A tryptophan stands out at this site: a broad aromatic surface on a target helix, with a phenylalanine beside it and charged residues close by. The target is a DUF2383 domain-containing protein from Paracoccaceae, and the binder is a 91-residue minibinder. Structures and binding effects here are all computed, and no experiment has tested them.

Target sequence: MEPNPLHPTLDADPSPTEALSELHTRLLDTVAGFDKALEKAEPDFARIVRAFLDLHRDHANATGDMLARAGHDPGRDGSVFGTVNRGLVEVRSWFDRIDIEQMDALVQAEKHLLEAFDIAIASIADDQRKAALGAMRDAQIALMDQHCPPS

Starting binder sequence: SRRAQMLYTAQNILNFVDLARRKMEKTPPKKLVKIMKKFLELVKLFLQDEEYSKRFDAQAEALEKAPDKDVYAAVAKILDDVEAIMERVRQ

Structure prediction before any mutation:
Amino acid sequence: MEPNPLHPTLDADPSPTEALSELHTRLLDTVAGFDKALEKAEPDFARIVRAFLDLHRDHANATGDMLARAGHDPGRDGSVFGTVNRGLVEVRSWFDRIDIEQMDALVQAEKHLLEAFDIAIASIADDQRKAALGAMRDAQIALMDQHCPPS
Amino acid sequence: SRRAQMLYTAQNILNFVDLARRKMEKTPPKKLVKIMKKFLELVKLFLQDEEYSKRFDAQAEALEKAPDKDVYAAVAKILDDVEAIMERVRQ
């Protein structure tokens, strides 16, 4: 069954590339949203926002590298085309930013991101990439357990 | 190859045009202006053409000054313009 190119999370299994690209896009959007939240956060909340922001930046870089190795980011060599393509990925994510004003909104944003991890992990057959994505997902859950009470 | 990279990039610009059309009316006008200004900077970088750069700068300035109620129509016209240019590039 071919994946649905418009909505990879709802109807059909997306291709590995589509799922990874969607995850990377959500990570970039999440980074942008947490950057914005950090500007206005009270000190106690800002510490939490920063912890997640740092993690999401690392994961955005890692998923970007995975896409580059698959040949979907020709600008890893510093060319103008690479710069444009990276910029398009970033600005695309600005459409889906979640405003992070408080803990409830942060938890919502994290759950949204975990959905994209789950889909990418399910879609990718390569054991090494699957394990790397799994480790990223586990790190996100651990950080949520540390800062986001279950009740 | 350089031509393959150019065609891939032009297609990604076209994919953004399609995405923006689907997302624009559920995006607040001021946020959409910010998104479009960044997008036009990327298109300028891709084309590296003085005349297109002047056109896009004028479009970005007009968009910044537009009343909120006019933003969506202005963006739609910009997206049509970029689409037409990218189709010519792919020939």

The tryptophan is the target's W94. Around it lie V91, R92, F95 and D96, with E90 nearby. Further along, L88, V84 and F81 form a mostly apolar strip, and N85, E22 and H112 offer polar partners. A proline-rich loop, P3 to D11, borders the site. The binder meets this surface mainly with its first two helices. Each round below is compared with the working design, meaning the best one so far.

The first round makes three substitutions, I13A, K38R and L45F, and the computed ranking is essentially unchanged, so the starting binder remains the working design. On helix 1, I13 packs against the target's L88, which A13 hardly reaches. On helix 2, R38 keeps K38's contacts with V91 and W94, and F45 keeps L45's with V80, T83 and V84. The binder also shifts, and F16 loses L88. The retained contacts may offset the losses, but the three effects cannot be separated.

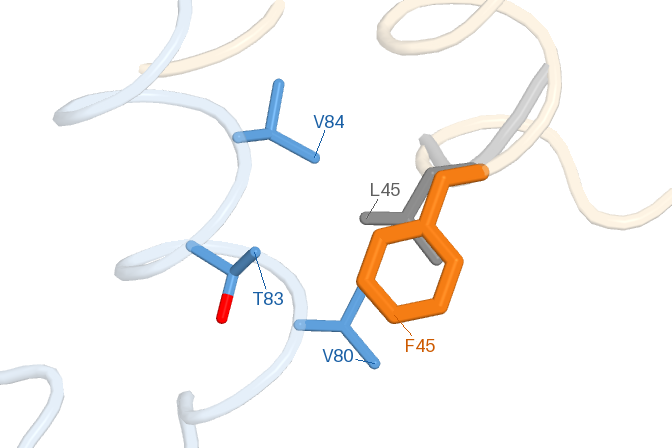
L45F on the binder, with the old side chain in gray, the new one in orange and the target's V80, T83 and V84 in blue. Only one of the repeated predictions is pictured each time, with dashes for its possible hydrogen bonds; a bond that most other predictions lack is treated as absent in the text.

K38W is the next round's only substitution, and it ranks worse; the working design stays. K38 sits on helix 2, its long chain lying against the target's V91 and W94. The model gives W38 no placement it is sure of. A plausible reason is size: the bulky, rigid ring system may not fit where a flexible chain does.

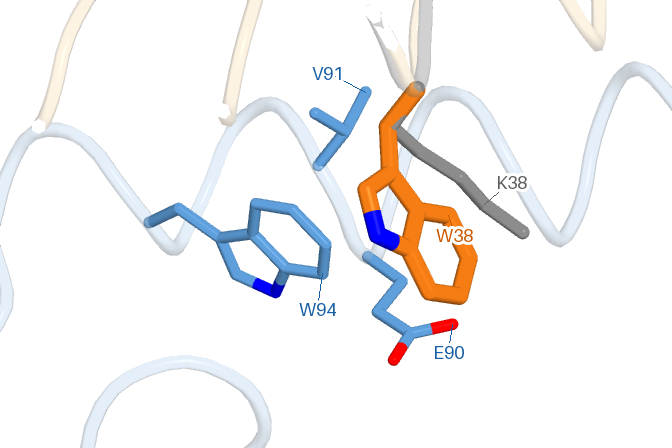
K38W on the binder, beside the target's E90, V91 and W94.

The third round pairs L19I with K38F, and the modelled interface deteriorates, so neither is kept. I19, on helix 1, still touches the target's R92 but loses F95. F38 holds V91 and W94 and adds G87, while the binder shifts. More contact at position 38 does not bring a better ranking. The loss of F95 may contribute, though the pair cannot be split.

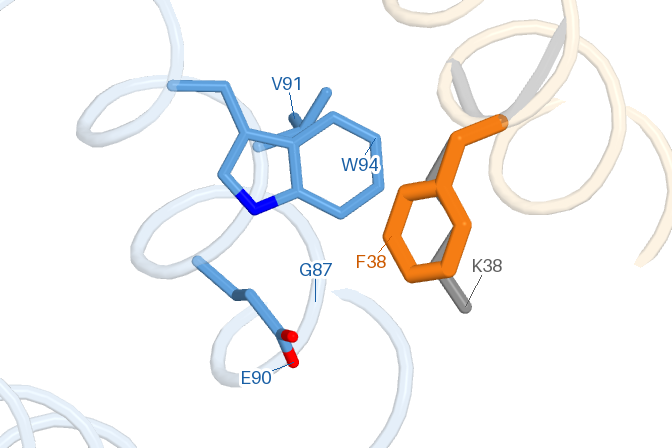
K38F on the binder, with the target's G87, E90, V91 and W94.

With I35L alone, computed binding holds level, and the working design is unchanged. I35 lies on helix 2 against the target's V91, W94 and F95. L35 keeps the two aromatic residues and gives up V91. The two side chains are equally apolar and similar in size, which probably explains the small effect.

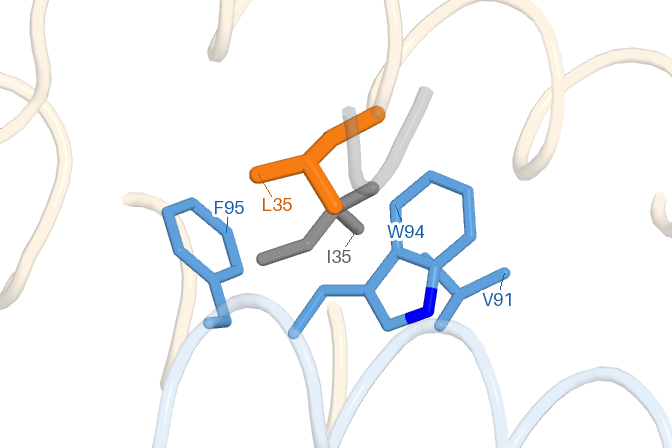
I35L on the binder, facing the target's V91, W94 and F95.

L42V, again a single substitution, ranks far better and becomes the working design. Position 42 is on helix 2, and V42 packs on the same target residues as L42 did: V84, G87 and L88. Elsewhere, S1 gains contact and a hydrogen bond with the target's E22, while F16 loses L88 and the binder's R22 comes near the like-charged R92. The shorter side chain may suit the space beside G87, but the contacts do not account for so large a gain.

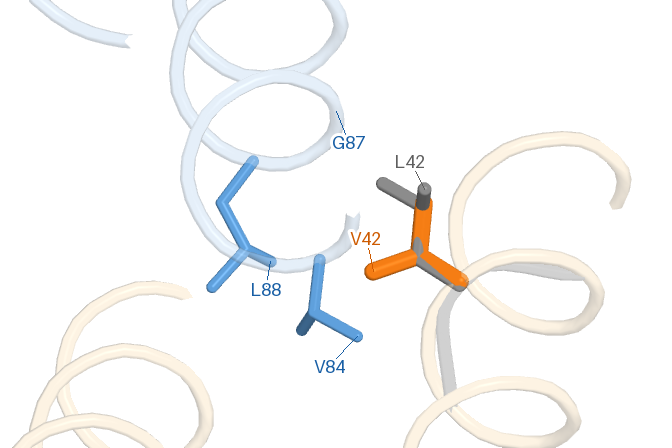
L42V on the binder, over the target's V84, G87 and L88.

R2L follows, and the predicted ranking barely moves; V42 stays and R2 is retained. Near the start of helix 1, R2 packs on the target's F81, whereas L2 packs on P3. S1 exchanges its hydrogen bond with E22 for one with D11, M6 gains P5, and T9 loses its packing on N85. These gains and losses may roughly cancel.

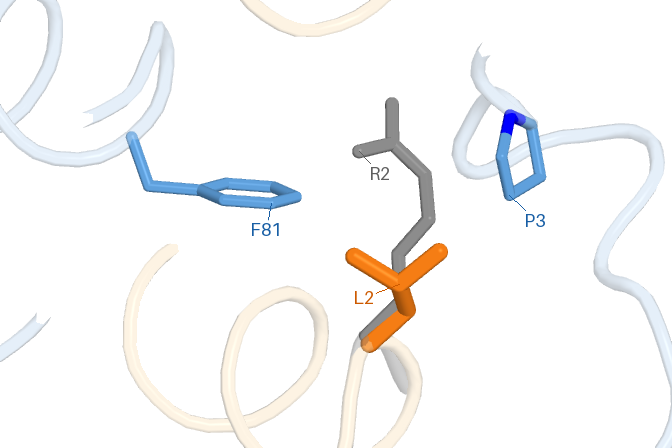
R2L on the binder, near the target's P3 and F81.

K38E and F46K come together in the next round, and the modelled interface becomes far worse, so both are dropped. Both positions are on helix 2. In the working design, K38 forms a salt bridge with the target's E90 and packs on V91 and W94, while F46 packs on L6, F81 and V84. Neither new side chain is placed confidently. A lysine at 46 would put charge into an apolar patch, and a glutamate at 38 would face a like charge; either could hurt.

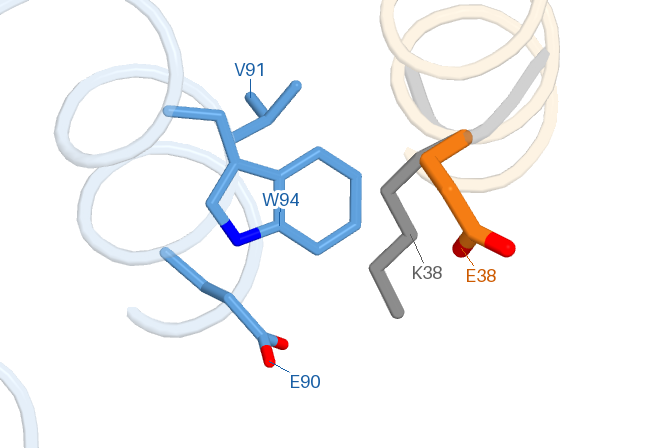
K38E on the binder, by the target's E90, V91 and W94.

Q5L, L19D and R88L make up the following round, which ranks far worse and leaves the working design alone. On helix 1, L5 still packs on the target's F81 but loses Q5's hydrogen bond to E22, and D19 scarcely meets R92 where L19 packed on R92 and F95. On helix 4, the binder's L88 loses R88's packing on E2 and its backbone hydrogen bond to N4. Lost polar and apolar contacts both fit the result, but no single culprit emerges.

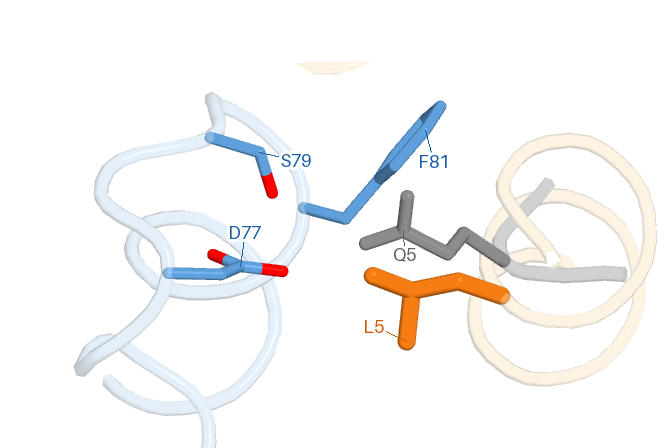
Q5L on the binder, with the target's D77, S79 and F81.

K23N and K34E are tried together, and computed binding goes down sharply; both lysines stay. K23, on helix 1, packs on the target's F95 and forms a salt bridge with D96. N23 keeps the packing but, being neutral, cannot keep the salt bridge. On helix 2, E34 has only slight contact with W94, where K34 packed. The lost charge pairing is a likely contributor, though its share is unknown.

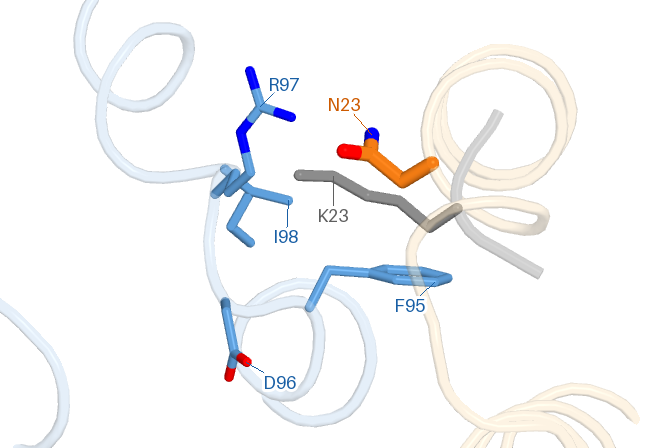
K23N on the binder, close to the target's F95, D96, R97 and I98.

Y52F leaves the predicted ranking about where it was, and the working design keeps its tyrosine. On helix 3, the side chain of Y52 hydrogen-bonds to the backbone of the target's P3 and packs on P5. F52 has no hydroxyl, so that bond goes, and the ring packs on L6 instead. The new apolar contact may make up for the lost bond.

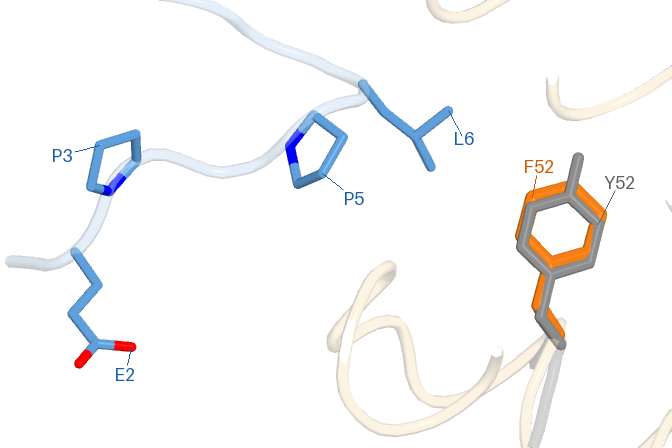
Y52F on the binder, against the target's E2, P3, P5 and L6.

N12K, F16L and Q48A form the next set, and the modelled interface deteriorates badly; none is carried forward. On helix 1, K12 retains N12's hydrogen bond to the target's N85, while L16 trades F95 for L88 and still packs on V91 and R92. Q48, in a loop, has little contact to lose. Away from these positions, both S1 and Q5 lose their hydrogen bonds to E22. The local contacts do not explain the size of the drop or show which substitution causes it.

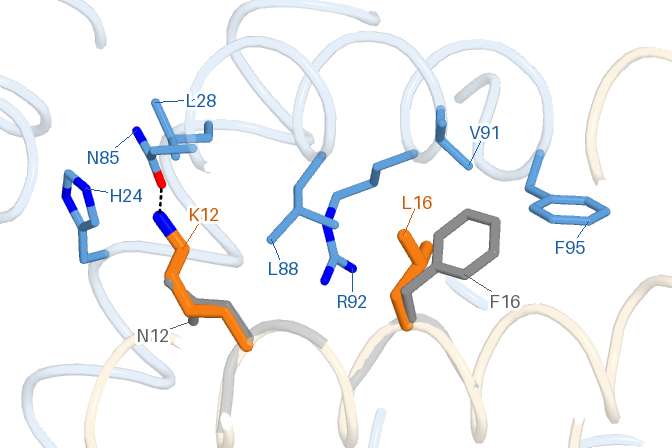
F16L and N12K on the binder, with the target's H24, L28, N85, L88, V91, R92 and F95.

A20V, K38F and F46L together rank far worse, so the working design stands. A20, on helix 1, packs on the target's F95; on helix 2, K38 pairs with E90 and lies on V91 and W94, and F46 packs on L6, F81 and V84. None of the three replacements has a reliable modelled position. F38 gives up the charge that pairs with E90 and adds a rigid ring, which may contribute, but the set does not isolate it.

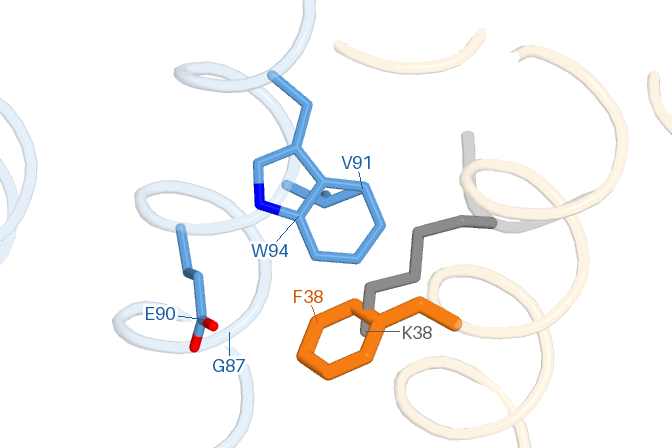
K38F on the binder, beside the target's G87, E90, V91 and W94.

R3L, Y8H and F39V are the next three substitutions, and predicted binding falls a long way; all are set aside. On helix 1, R3 lies near the target's P8 and L10 with little contact, and Y8 packs on A109 and H112. On helix 2, F39 packs on L88. The new side chains are not confidently placed. H8 and V39 are both smaller than the residues they replace, so lost packing is a reasonable suspicion.

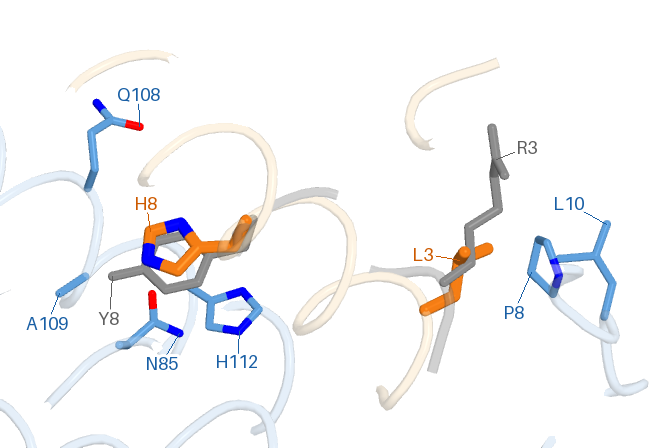
Y8H and R3L on the binder, near the target's P8, L10, N85, Q108, A109 and H112.

R2Y and Q5N, both on helix 1, rank better together and join V42 in the working design. Y2 keeps R2's packing on the target's F81 and adds P3, N4 and P8, with hydrogen bonds involving the backbone of N4 and D11. N5 keeps Q5's packing on F81 and its bond to E22, and gains one to H112. S1 loses its own bond to E22. An aromatic ring against prolines and a polar side chain between polar partners both make sense, but the credit is shared.

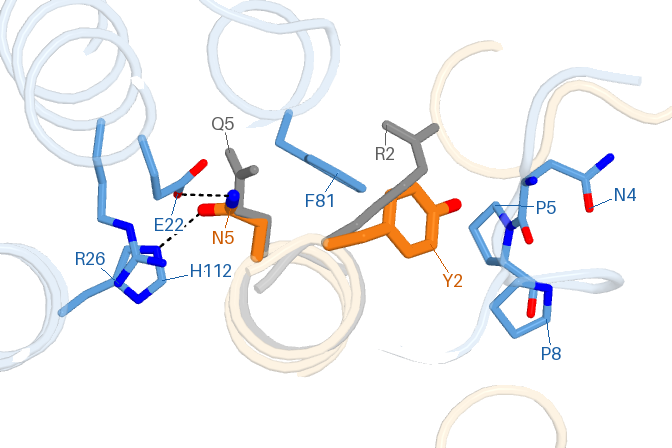
R2Y and Q5N on the binder, among the target's N4, P5, P8, E22, R26, F81 and H112.

K38E returns, this time alone, and the ranking is much the same; K38 stays. E38 loses the salt bridge with the target's E90 but still packs on V91 and W94, while I35 loses V91. The remaining packing may be enough to compensate. This also casts more suspicion on F46K in the earlier pairing, although the working design has changed since then.

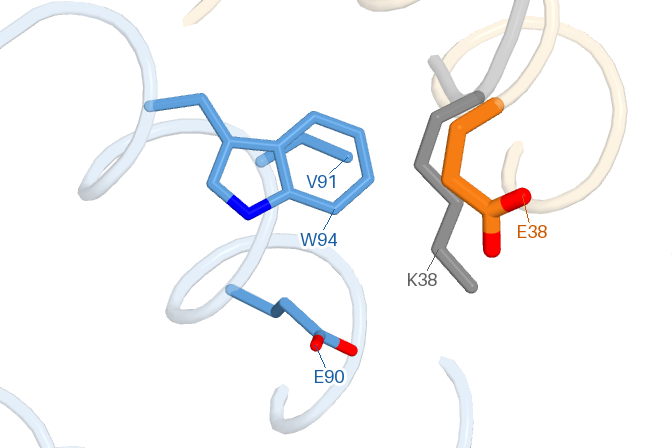
K38E on the binder, with the target's E90, V91 and W94.

F16V, L19H and F46L come as a set, and the modelled interface improves, so all three are adopted. On helix 1, V16 packs only on the target's L88, giving up V91, R92 and F95. H19 keeps L19's packing on R92 and F95 and adds hydrogen bonds to R92 and D96. On helix 2, L46 holds F81 and V84 but loses P5. Polar H19 beside charged residues offers one plausible source of the gain, but the set does not isolate it.

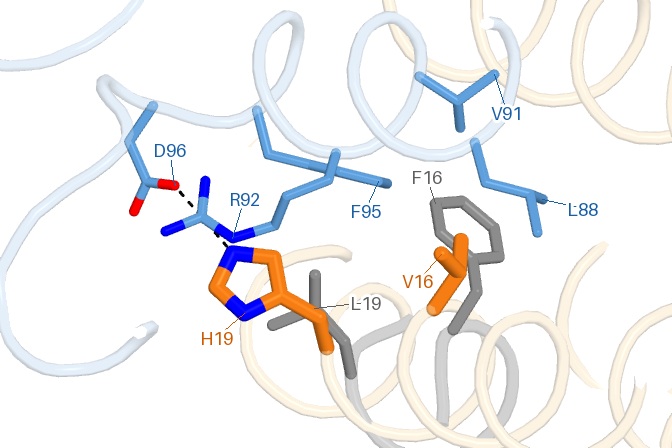
L19H and F16V on the binder, facing the target's L88, V91, R92, F95 and D96.

This is the best design overall, predicted to rank far better than the start. It carries R2Y, Q5N, F16V, L19H, L42V and F46L.

Final binder sequence: SYRANMLYTAQNILNVVDHARRKMEKTPPKKLVKIMKKFLEVVKLLLQDEEYSKRFDAQAEALEKAPDKDVYAAVAKILDDVEAIMERVRQ

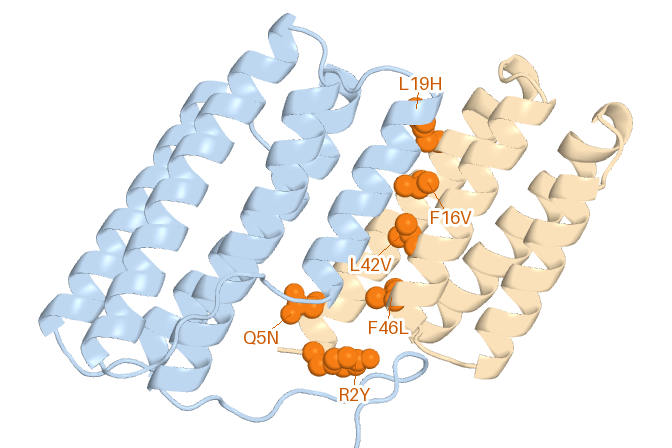
The whole final complex, with the target in pale blue, the binder in pale orange and the side chains that differ from the start as orange spheres.

For this target, the predictions favor an apolar core edged with well-matched polar groups. Over the target's V84, G87 and L88, valine at binder position 42 has the clearest support, since L42V is tested alone. Position 46, against F81 and V84, appears to want an apolar side chain: leucine belongs to an improved set, while lysine appears in a much poorer one. Position 35 accepts either isoleucine or leucine against W94 and F95.

Position 38, beside E90, V91 and W94, is best left to a long, flexible side chain. Lysine serves well and glutamate alone ranks about level, whereas tryptophan alone ranks worse and phenylalanine appears only in poorer sets. At position 23, a lysine that can pair with D96 looks worth keeping, though its loss is tested only alongside K34E. Position 19 can combine packing on F95 with polar contact to R92 and D96; histidine does so in an improved set, while aspartate falls in a much worse one.

Near the proline-rich loop, tyrosine at position 2 and a polar side chain at position 5, within reach of E22 and H112, are favored as a pair. Leucine at position 2 alone changes little, and so does losing the hydroxyl at position 52. Y8 and F39 are sensibly left in place, since their smaller replacements appear in a far worse set, though neither is tested alone. The main things to avoid are charge in the F81 and V84 patch, rigid aromatic bulk at position 38, and the assumption that more contacts always mean better predicted binding.